Engineer: Our target is a bacterial transcriptional regulator of the ArsR family. The site is a helical patch with neighbouring loop residues, and the binder is a 90-residue minibinder.

Target sequence: MAKLDEVLICKALGDPNRMEIVKMLSDQEKCGCKLLEKFDITQPTLSHHMKILVDSGLVNDRKEGKWHYYSINTDIMKEFCGFIKTLCNETTGKCCKGKV

Starting binder: SPHEEEQRKLREFLRAIDESGEAAKEYNPEDILEEFEEYTYEVLPELSPKNRQKILNKIKSRIKNAKSEKSRNFFKKMEEVYLKVLKEVQ

Co-folded model of the target and the binder:
Amino acid sequence: MAKLDEVLICKALGDPNRMEIVKMLSDQEKCGCKLLEKFDITQPTLSHHMKILVDSGLVNDRKEGKWHYYSINTDIMKEFCGFIKTLCNETTGKCCKGKV
Amino acid sequence: SPHEEEQRKLREFLRAIDESGEAAKEYNPEDILEEFEEYTYEVLPELSPKNRQKILNKIKSRIKNAKSEKSRNFFKKMEEVYLKVLKEVQ
């Protein structure tokens, strides 16, 4: 992952609605219709949020006919978690057991 | 019923106009307009000419009643997008 992608992911997650969307996707793929229902928002607003999440690489968009199905990109999420770990390890040159 | 389904779509479209205006205050207005355009292409063909006019009237009302130049310009661009799509589907 390029360093710019990490910043883009942080920007994408830096919104309460997008954070909650990612939480909702954490266990399984969900149709955009389910997200619309849960958030009580309109289609253009949801589409805006999903475009930001998809462009960050964190979320996959699978189009089937007119329906969009969204899921977490597990490879990207794993790489992002790895990035976060390096920030933790770098600050703890003295005491983070279990992280090496 | 077909009647009720079209009225539901109209209500949602009118709500989307207001919500897009609010979203443009926090997010990139050009990106919001792009999503509104795509939405309009998908929904407008399913609405009667009368309801298409109600939507246009709503957008014009938001232009007239805008409380800031930024908001007024956003809805002017929305009107341009809407009229473009309207010409293509009629």

How do they meet?

Analyst: The structures and outcomes here are all predictions, with no measured affinities behind them. From the binder's first helix, Arg15 pairs with target Asp40, Ala16 rests against Thr42 and Pro44, and Glu19 hydrogen-bonds to Thr42 and Thr45. Binder Tyr27, in a loop, reaches target Asp15, His48 and His49, while the second helix lies along Gln43, Pro44, Ser47, His48 and Lys51. Each mutant is compared with the parent, meaning the best design so far.

Engineer: What does S20F do in the first helix?

Analyst: It gives a predicted loss. Binder Ser20 only grazes target Pro44, and with phenylalanine there the binder cannot be placed reliably. The rigid ring may be too bulky for that space.

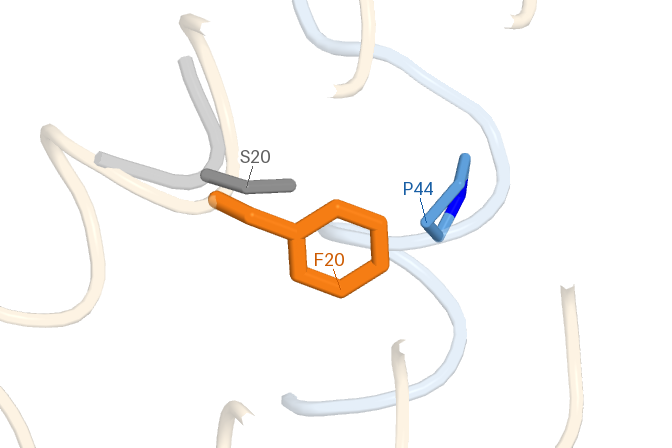
S20F beside target Pro44, with the old side chain in gray, the new one in orange and target residues in blue. The close-ups each come from a single predicted structure, whose polar contacts are dashed; the discussion ignores those that don't recur across predictions.

Engineer: And A16Y, one turn earlier?

Analyst: Predicted affinity falls. The methyl group of binder Ala16 fits against target Thr42 and Pro44, whereas the tyrosine mutant has no dependable binding geometry. The helix probably sits too close here to admit a large ring.

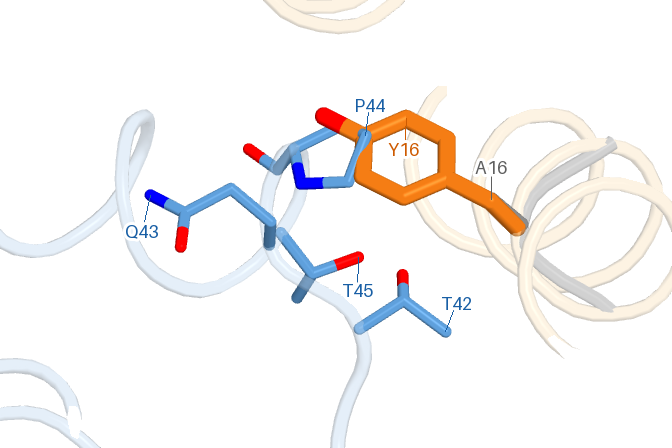
A16Y laid onto the parent's pose, with target Thr42, Gln43, Pro44 and Thr45.

Engineer: What about S20L?

Analyst: That is a large predicted gain, and the mutant becomes the parent. Binder Leu20 packs against target Pro44, which serine hardly reached. Leucine plausibly covers the nonpolar proline ring with a shape that fits more easily than phenylalanine. The second helix adjusts too: binder Glu35 gains a hydrogen bond to target Ser47, and Glu35 and Glu38 replace Glu34 as salt-bridge partners of target Lys51.

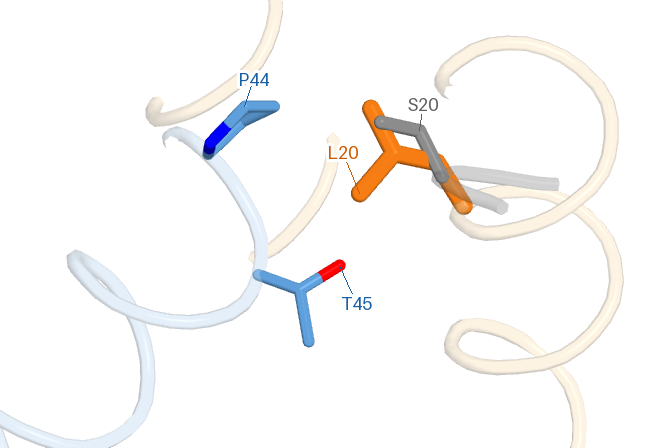
S20L with target Pro44 and Thr45.

Engineer: How does E12Q/E19N/I32S fare, across the first two helices?

Analyst: It scores far below the parent. There, binder Glu12 lies against target Thr42, Glu19 hydrogen-bonds to Thr42 and Thr45, and Ile32 touches His48. The mutant has no reliable placement. Asparagine may be too short for the threonines, and serine offers histidine little surface, but the three effects cannot be separated.

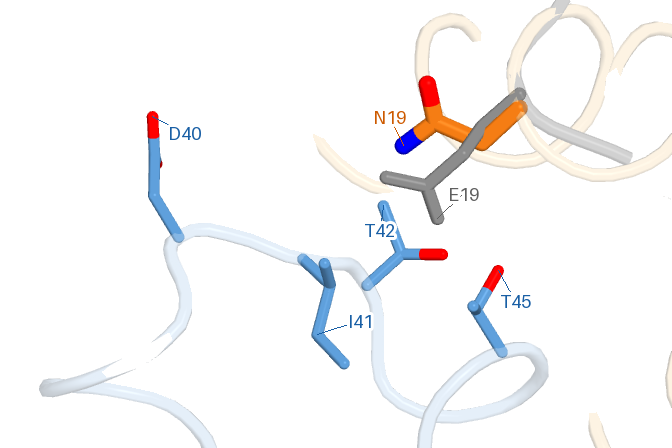
E19N overlaid on the parent's pose, near target Asp40, Ile41, Thr42 and Thr45.

Engineer: And E12Y/R15H/A16L, all in the first helix?

Analyst: Predicted affinity falls sharply. Binder Glu12, Arg15 and Ala16 all gather around target Thr42 in the parent, and no convincing complex emerges once they are replaced. Two rings and a leucine might crowd that loop, though no single substitution can be blamed.

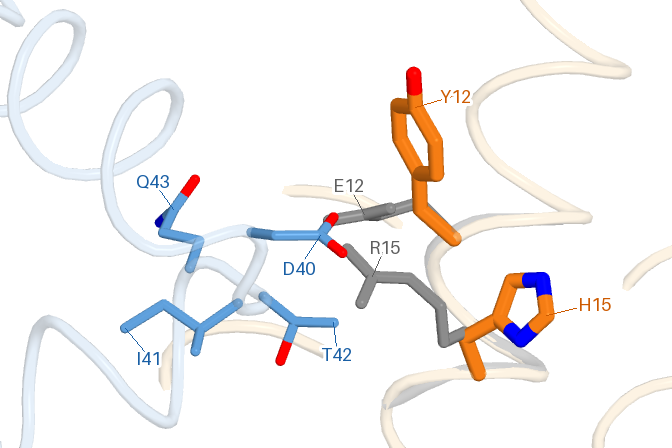
E12Y and R15H on the parent's pose, with target Asp40 through Gln43.

Engineer: What does E12D do alone?

Analyst: Predicted affinity is about level, so the parent stays. The shorter aspartate keeps the charge but only brushes target Thr42, suggesting that the packing of binder Glu12 contributes little.

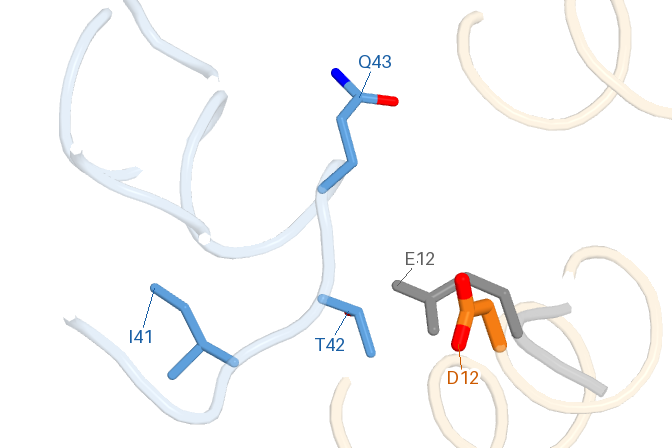
E12D beside target Ile41, Thr42 and Gln43.

Engineer: And K76I, in the fourth helix?

Analyst: It scores about the same and is not kept. Neither lysine nor isoleucine at binder position 76 makes a lasting contact with the target.

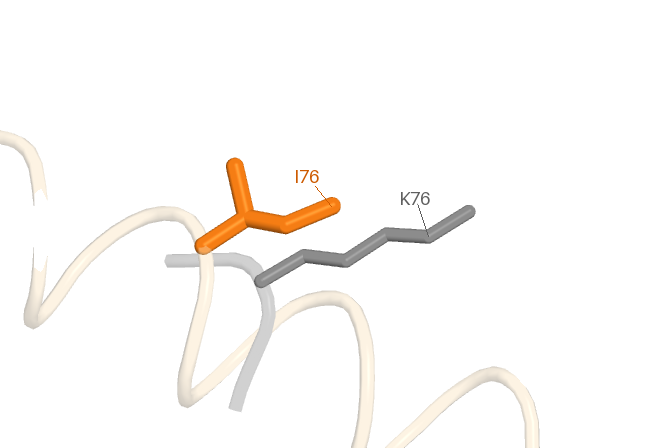
K76I, with no target residue near enough to draw.

Engineer: What happens with E35Q in the second helix?

Analyst: The prediction is essentially unchanged, and the parent stands. Binder Gln35 still lies against target Pro44, Ser47 and His48, but lacks glutamate's hydrogen bond to Ser47 and salt bridge to Lys51. Binder Glu38 also loses its bridge to that lysine. These polar links seem to add little, perhaps because water competes for them.

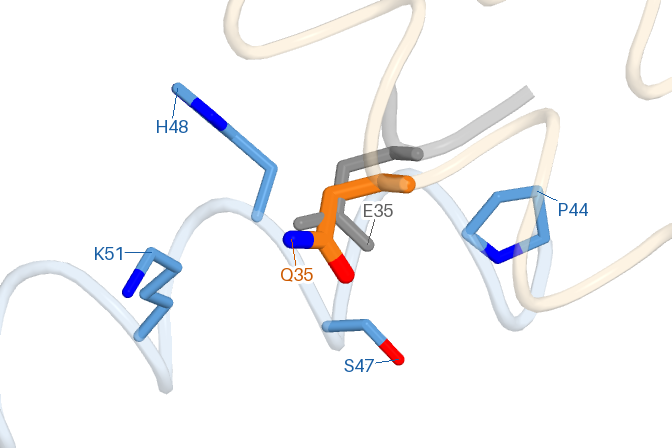
E35Q with target Pro44, Ser47, His48 and Lys51.

Engineer: How about E12D/A23L/K76I?

Analyst: Predicted affinity rises greatly, and all three substitutions pass into the new parent. In the first helix, binder Ala23 had no stable contact, while Leu23 reaches target Thr45 and His48. Asp12 only skims target Thr42, and Ile76 stays out of contact. Since those two substitutions were each neutral alone, A23L is the likely cause, presumably by filling a gap beside the threonine and the histidine ring. Binder Tyr27 also trades its hydrogen bond from target Asp15 to Arg18, and its packing from His49 to Ile52. Binder Glu19 stops packing against Thr45 but keeps the hydrogen bond.

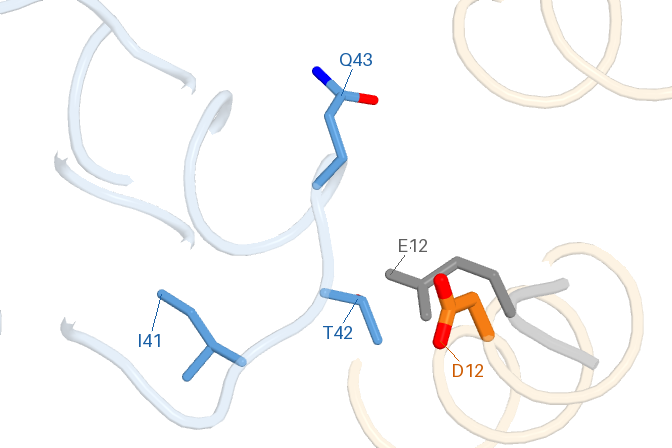
E12D near target Ile41, Thr42 and Gln43.

Engineer: What of Y27F/I32V/E42K, in the loop and second helix?

Analyst: It brings a large predicted loss. Binder Phe27 touches target Arg18, His48 and Ile52, but has no hydroxyl to bond with the arginine. The smaller Val32 loses target His48, and binder Leu23 slips off Thr45. Binder position 42 has no persistent contact with either charge. The missing bond and looser packing could both matter.

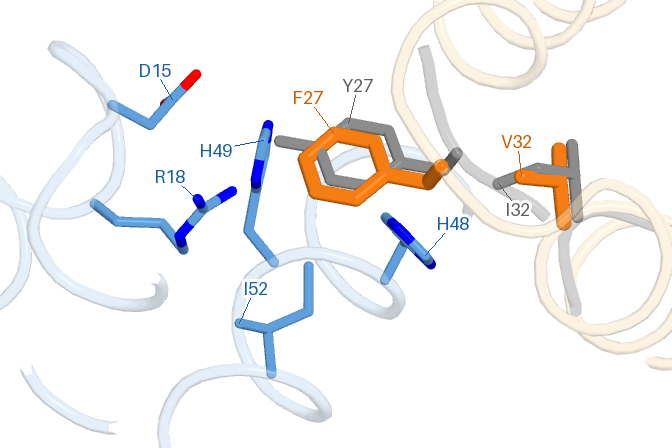
Y27F and I32V with target Asp15, Arg18, His48, His49 and Ile52.

Engineer: And E38Q, in the second helix?

Analyst: Predicted affinity holds steady, so Glu38 is retained. Glutamine gives up the salt bridge to target Lys51, and binder Glu35 loses its own, but Glu34 takes over. The neighbouring glutamates appear able to stand in for one another.

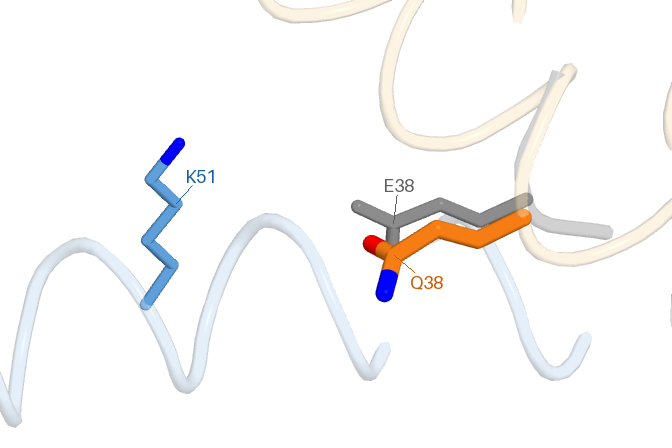
E38Q and target Lys51.

Engineer: Where does Y27Q/E35W/E38V land?

Analyst: Far below the parent, with no trustworthy pose. It removes the binder's Tyr27 ring from target His48 and Ile52, the hydroxyl that meets Arg18, and both carboxylates paired with Lys51. Neutralizing either glutamate alone was tolerated, so the lost tyrosine, the bulky tryptophan or the combined loss of charge may be responsible.

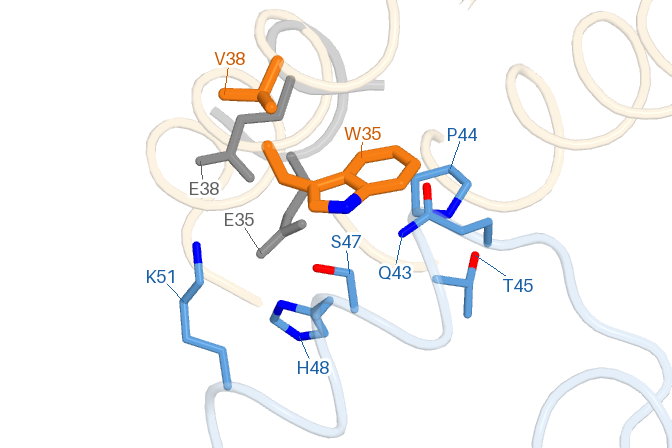
E35W and E38V superposed on the parent's pose, with target residues including Ser47, His48 and Lys51.

Engineer: What is expected of Y27T/I32Q/Y39F?

Analyst: It is expected to reduce affinity severely. Binder Thr27 scarcely reaches target His48 and loses Arg18 and Ile52. Gln32 keeps contact with His48 and adds a hydrogen bond, binder Glu35 bonds to that histidine's backbone, and Phe39 preserves the packing against target Gln43 and Pro44. The contacts point toward Y27T, though it is not isolated.

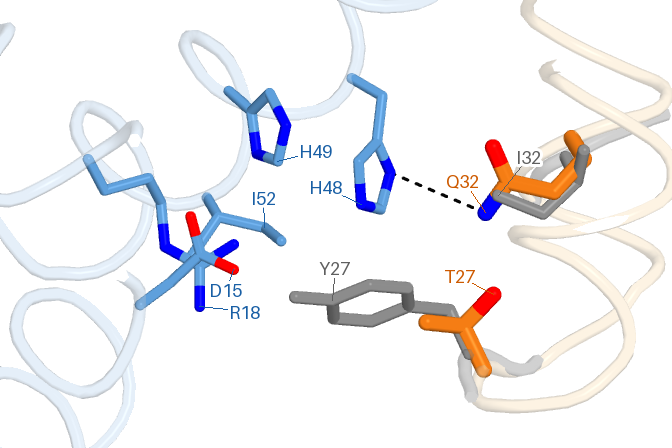
Y27T and I32Q among target Asp15, Arg18, His48, His49 and Ile52.

Engineer: And Y39L by itself, in the second helix?

Analyst: That is expected to hurt. Binder Tyr39 spans target Gln43 and Pro44, while leucine reaches only the proline. A broad, flat ring seems to cover this spot better.

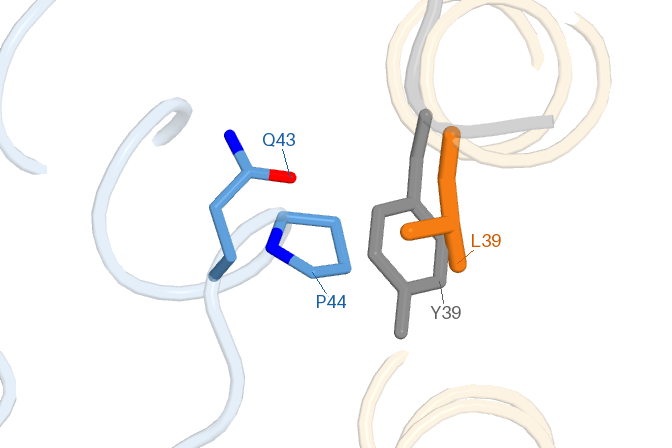
Y39L beside target Gln43 and Pro44.

Engineer: How does L23A/Y39Q/E42D compare?

Analyst: Predicted affinity falls steeply, and the binder's placement becomes uncertain. It loses the leucine that lies against target Thr45 and His48, and the ring over Gln43 and Pro44. Binder Glu42 had no stable contact, so the first two substitutions are the likelier causes.

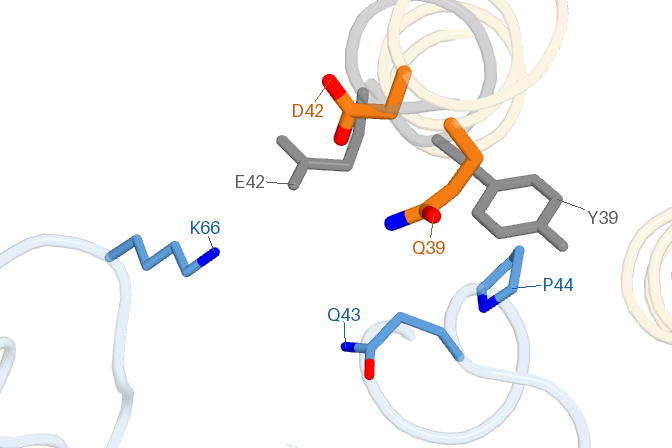
Y39Q and E42D laid onto the parent's pose, with target Gln43, Pro44 and Lys66.

Engineer: What does E19Y do in the first helix?

Analyst: It causes a large predicted loss on its own. Binder Glu19 rests against target Ile41 and Thr42, and hydrogen-bonds to the Thr42 backbone and the side chains of Thr42 and Thr45. With tyrosine, no credible complex is predicted. A carboxylate can accept several hydrogen bonds in a small space, which a bulky phenol probably cannot reproduce.

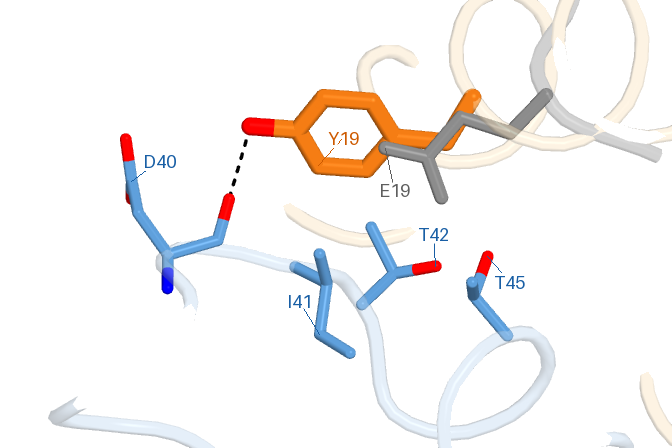
E19Y on the parent's pose, with target Asp40, Ile41, Thr42 and Thr45.

Engineer: And R15K/I32A/E35V?

Analyst: This mutant scores far below the parent. Binder Lys15 keeps the salt bridge to target Asp40 and adds a bond to its backbone. Ala32 swaps packing against target His48 for a hydrogen bond from its own backbone. Val35 touches target Pro44, Ser47 and His48 but makes none of glutamate's polar links. Elsewhere, binder Leu23 shifts from Thr45 to His49, Glu19 settles against Thr45, Glu38 loses Lys51, and Tyr39 loses Gln43. Smaller side chains may reseat the second helix unfavorably, but the cause is unresolved.

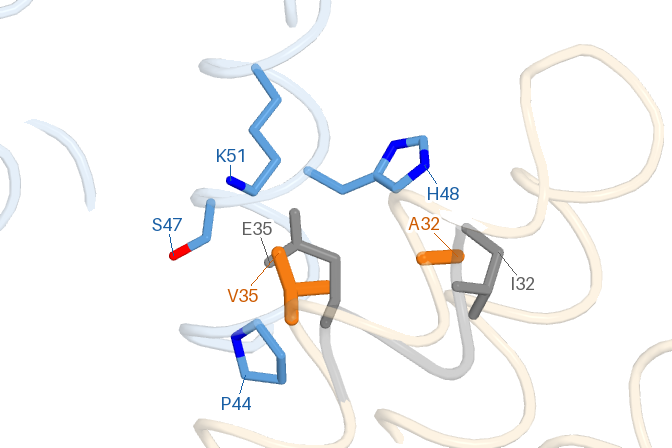
E35V and I32A with target Pro44, Ser47, His48 and Lys51.

Engineer: What about I32M?

Analyst: No real change is predicted, and isoleucine stays. Binder Met32 packs against target His48 as Ile32 does, so another sizeable nonpolar side chain apparently serves.

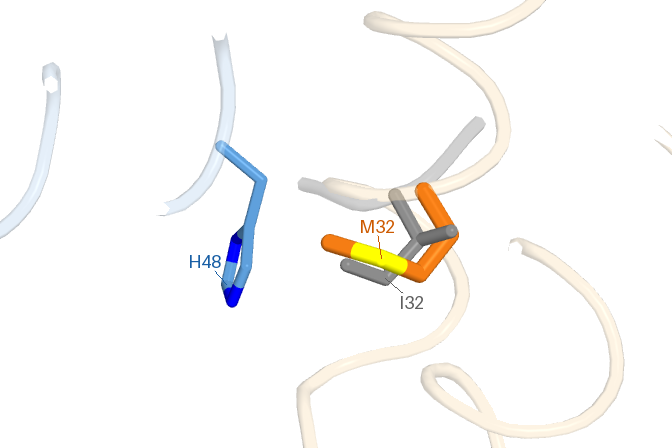
I32M beside target His48.

Engineer: And D12N?

Analyst: It scores on a par with the parent, which is kept. Both side chains at binder position 12 merely graze target Thr42, and the charge seems unimportant.

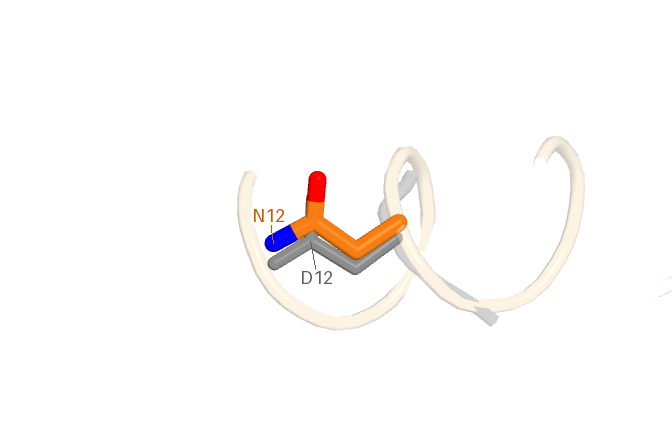
D12N, with no target residue close enough to show.

Engineer: Which design comes out best overall?

Analyst: The one carrying E12D/S20L/A23L/K76I, with predicted affinity far above the start and a confidently modelled interface.

Its sequence is: SPHEEEQRKLRDFLRAIDELGELAKEYNPEDILEEFEEYTYEVLPELSPKNRQKILNKIKSRIKNAKSEKSRNFFIKMEEVYLKVLKEVQ

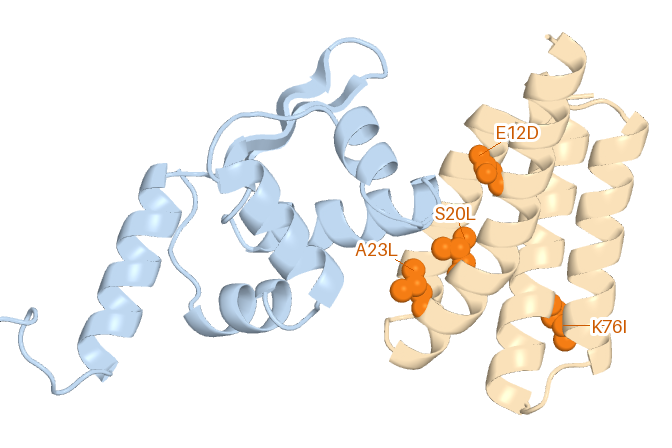
The whole final complex, with the target pale blue, the binder pale orange and side chains that differ from the start as orange spheres.

Engineer: So what does this target want from a binder?

Analyst: The predictions favor nonpolar coverage of target Pro44, Thr45 and His48, flanked by hydrogen bonds. On the binder's first helix, that means leucines at 20 and 23, a small residue at 16, and glutamate at 19 to engage target Thr42 and Thr45. On the second, they favor isoleucine or methionine at 32 against target His48, and an aromatic ring at 39 over Gln43 and Pro44. Binder Tyr27 looks worth keeping for target Arg18, His48 and Ile52, although that evidence comes only from combined substitutions.

Binder positions 12 and 76 tolerate the single substitutions seen here, and individual salt bridges to target Lys51 appear dispensable. The predictions argue against large aromatic residues at binder positions 16, 19 and 20 and, less certainly, against trimming the side chains at 23, 27 and 32.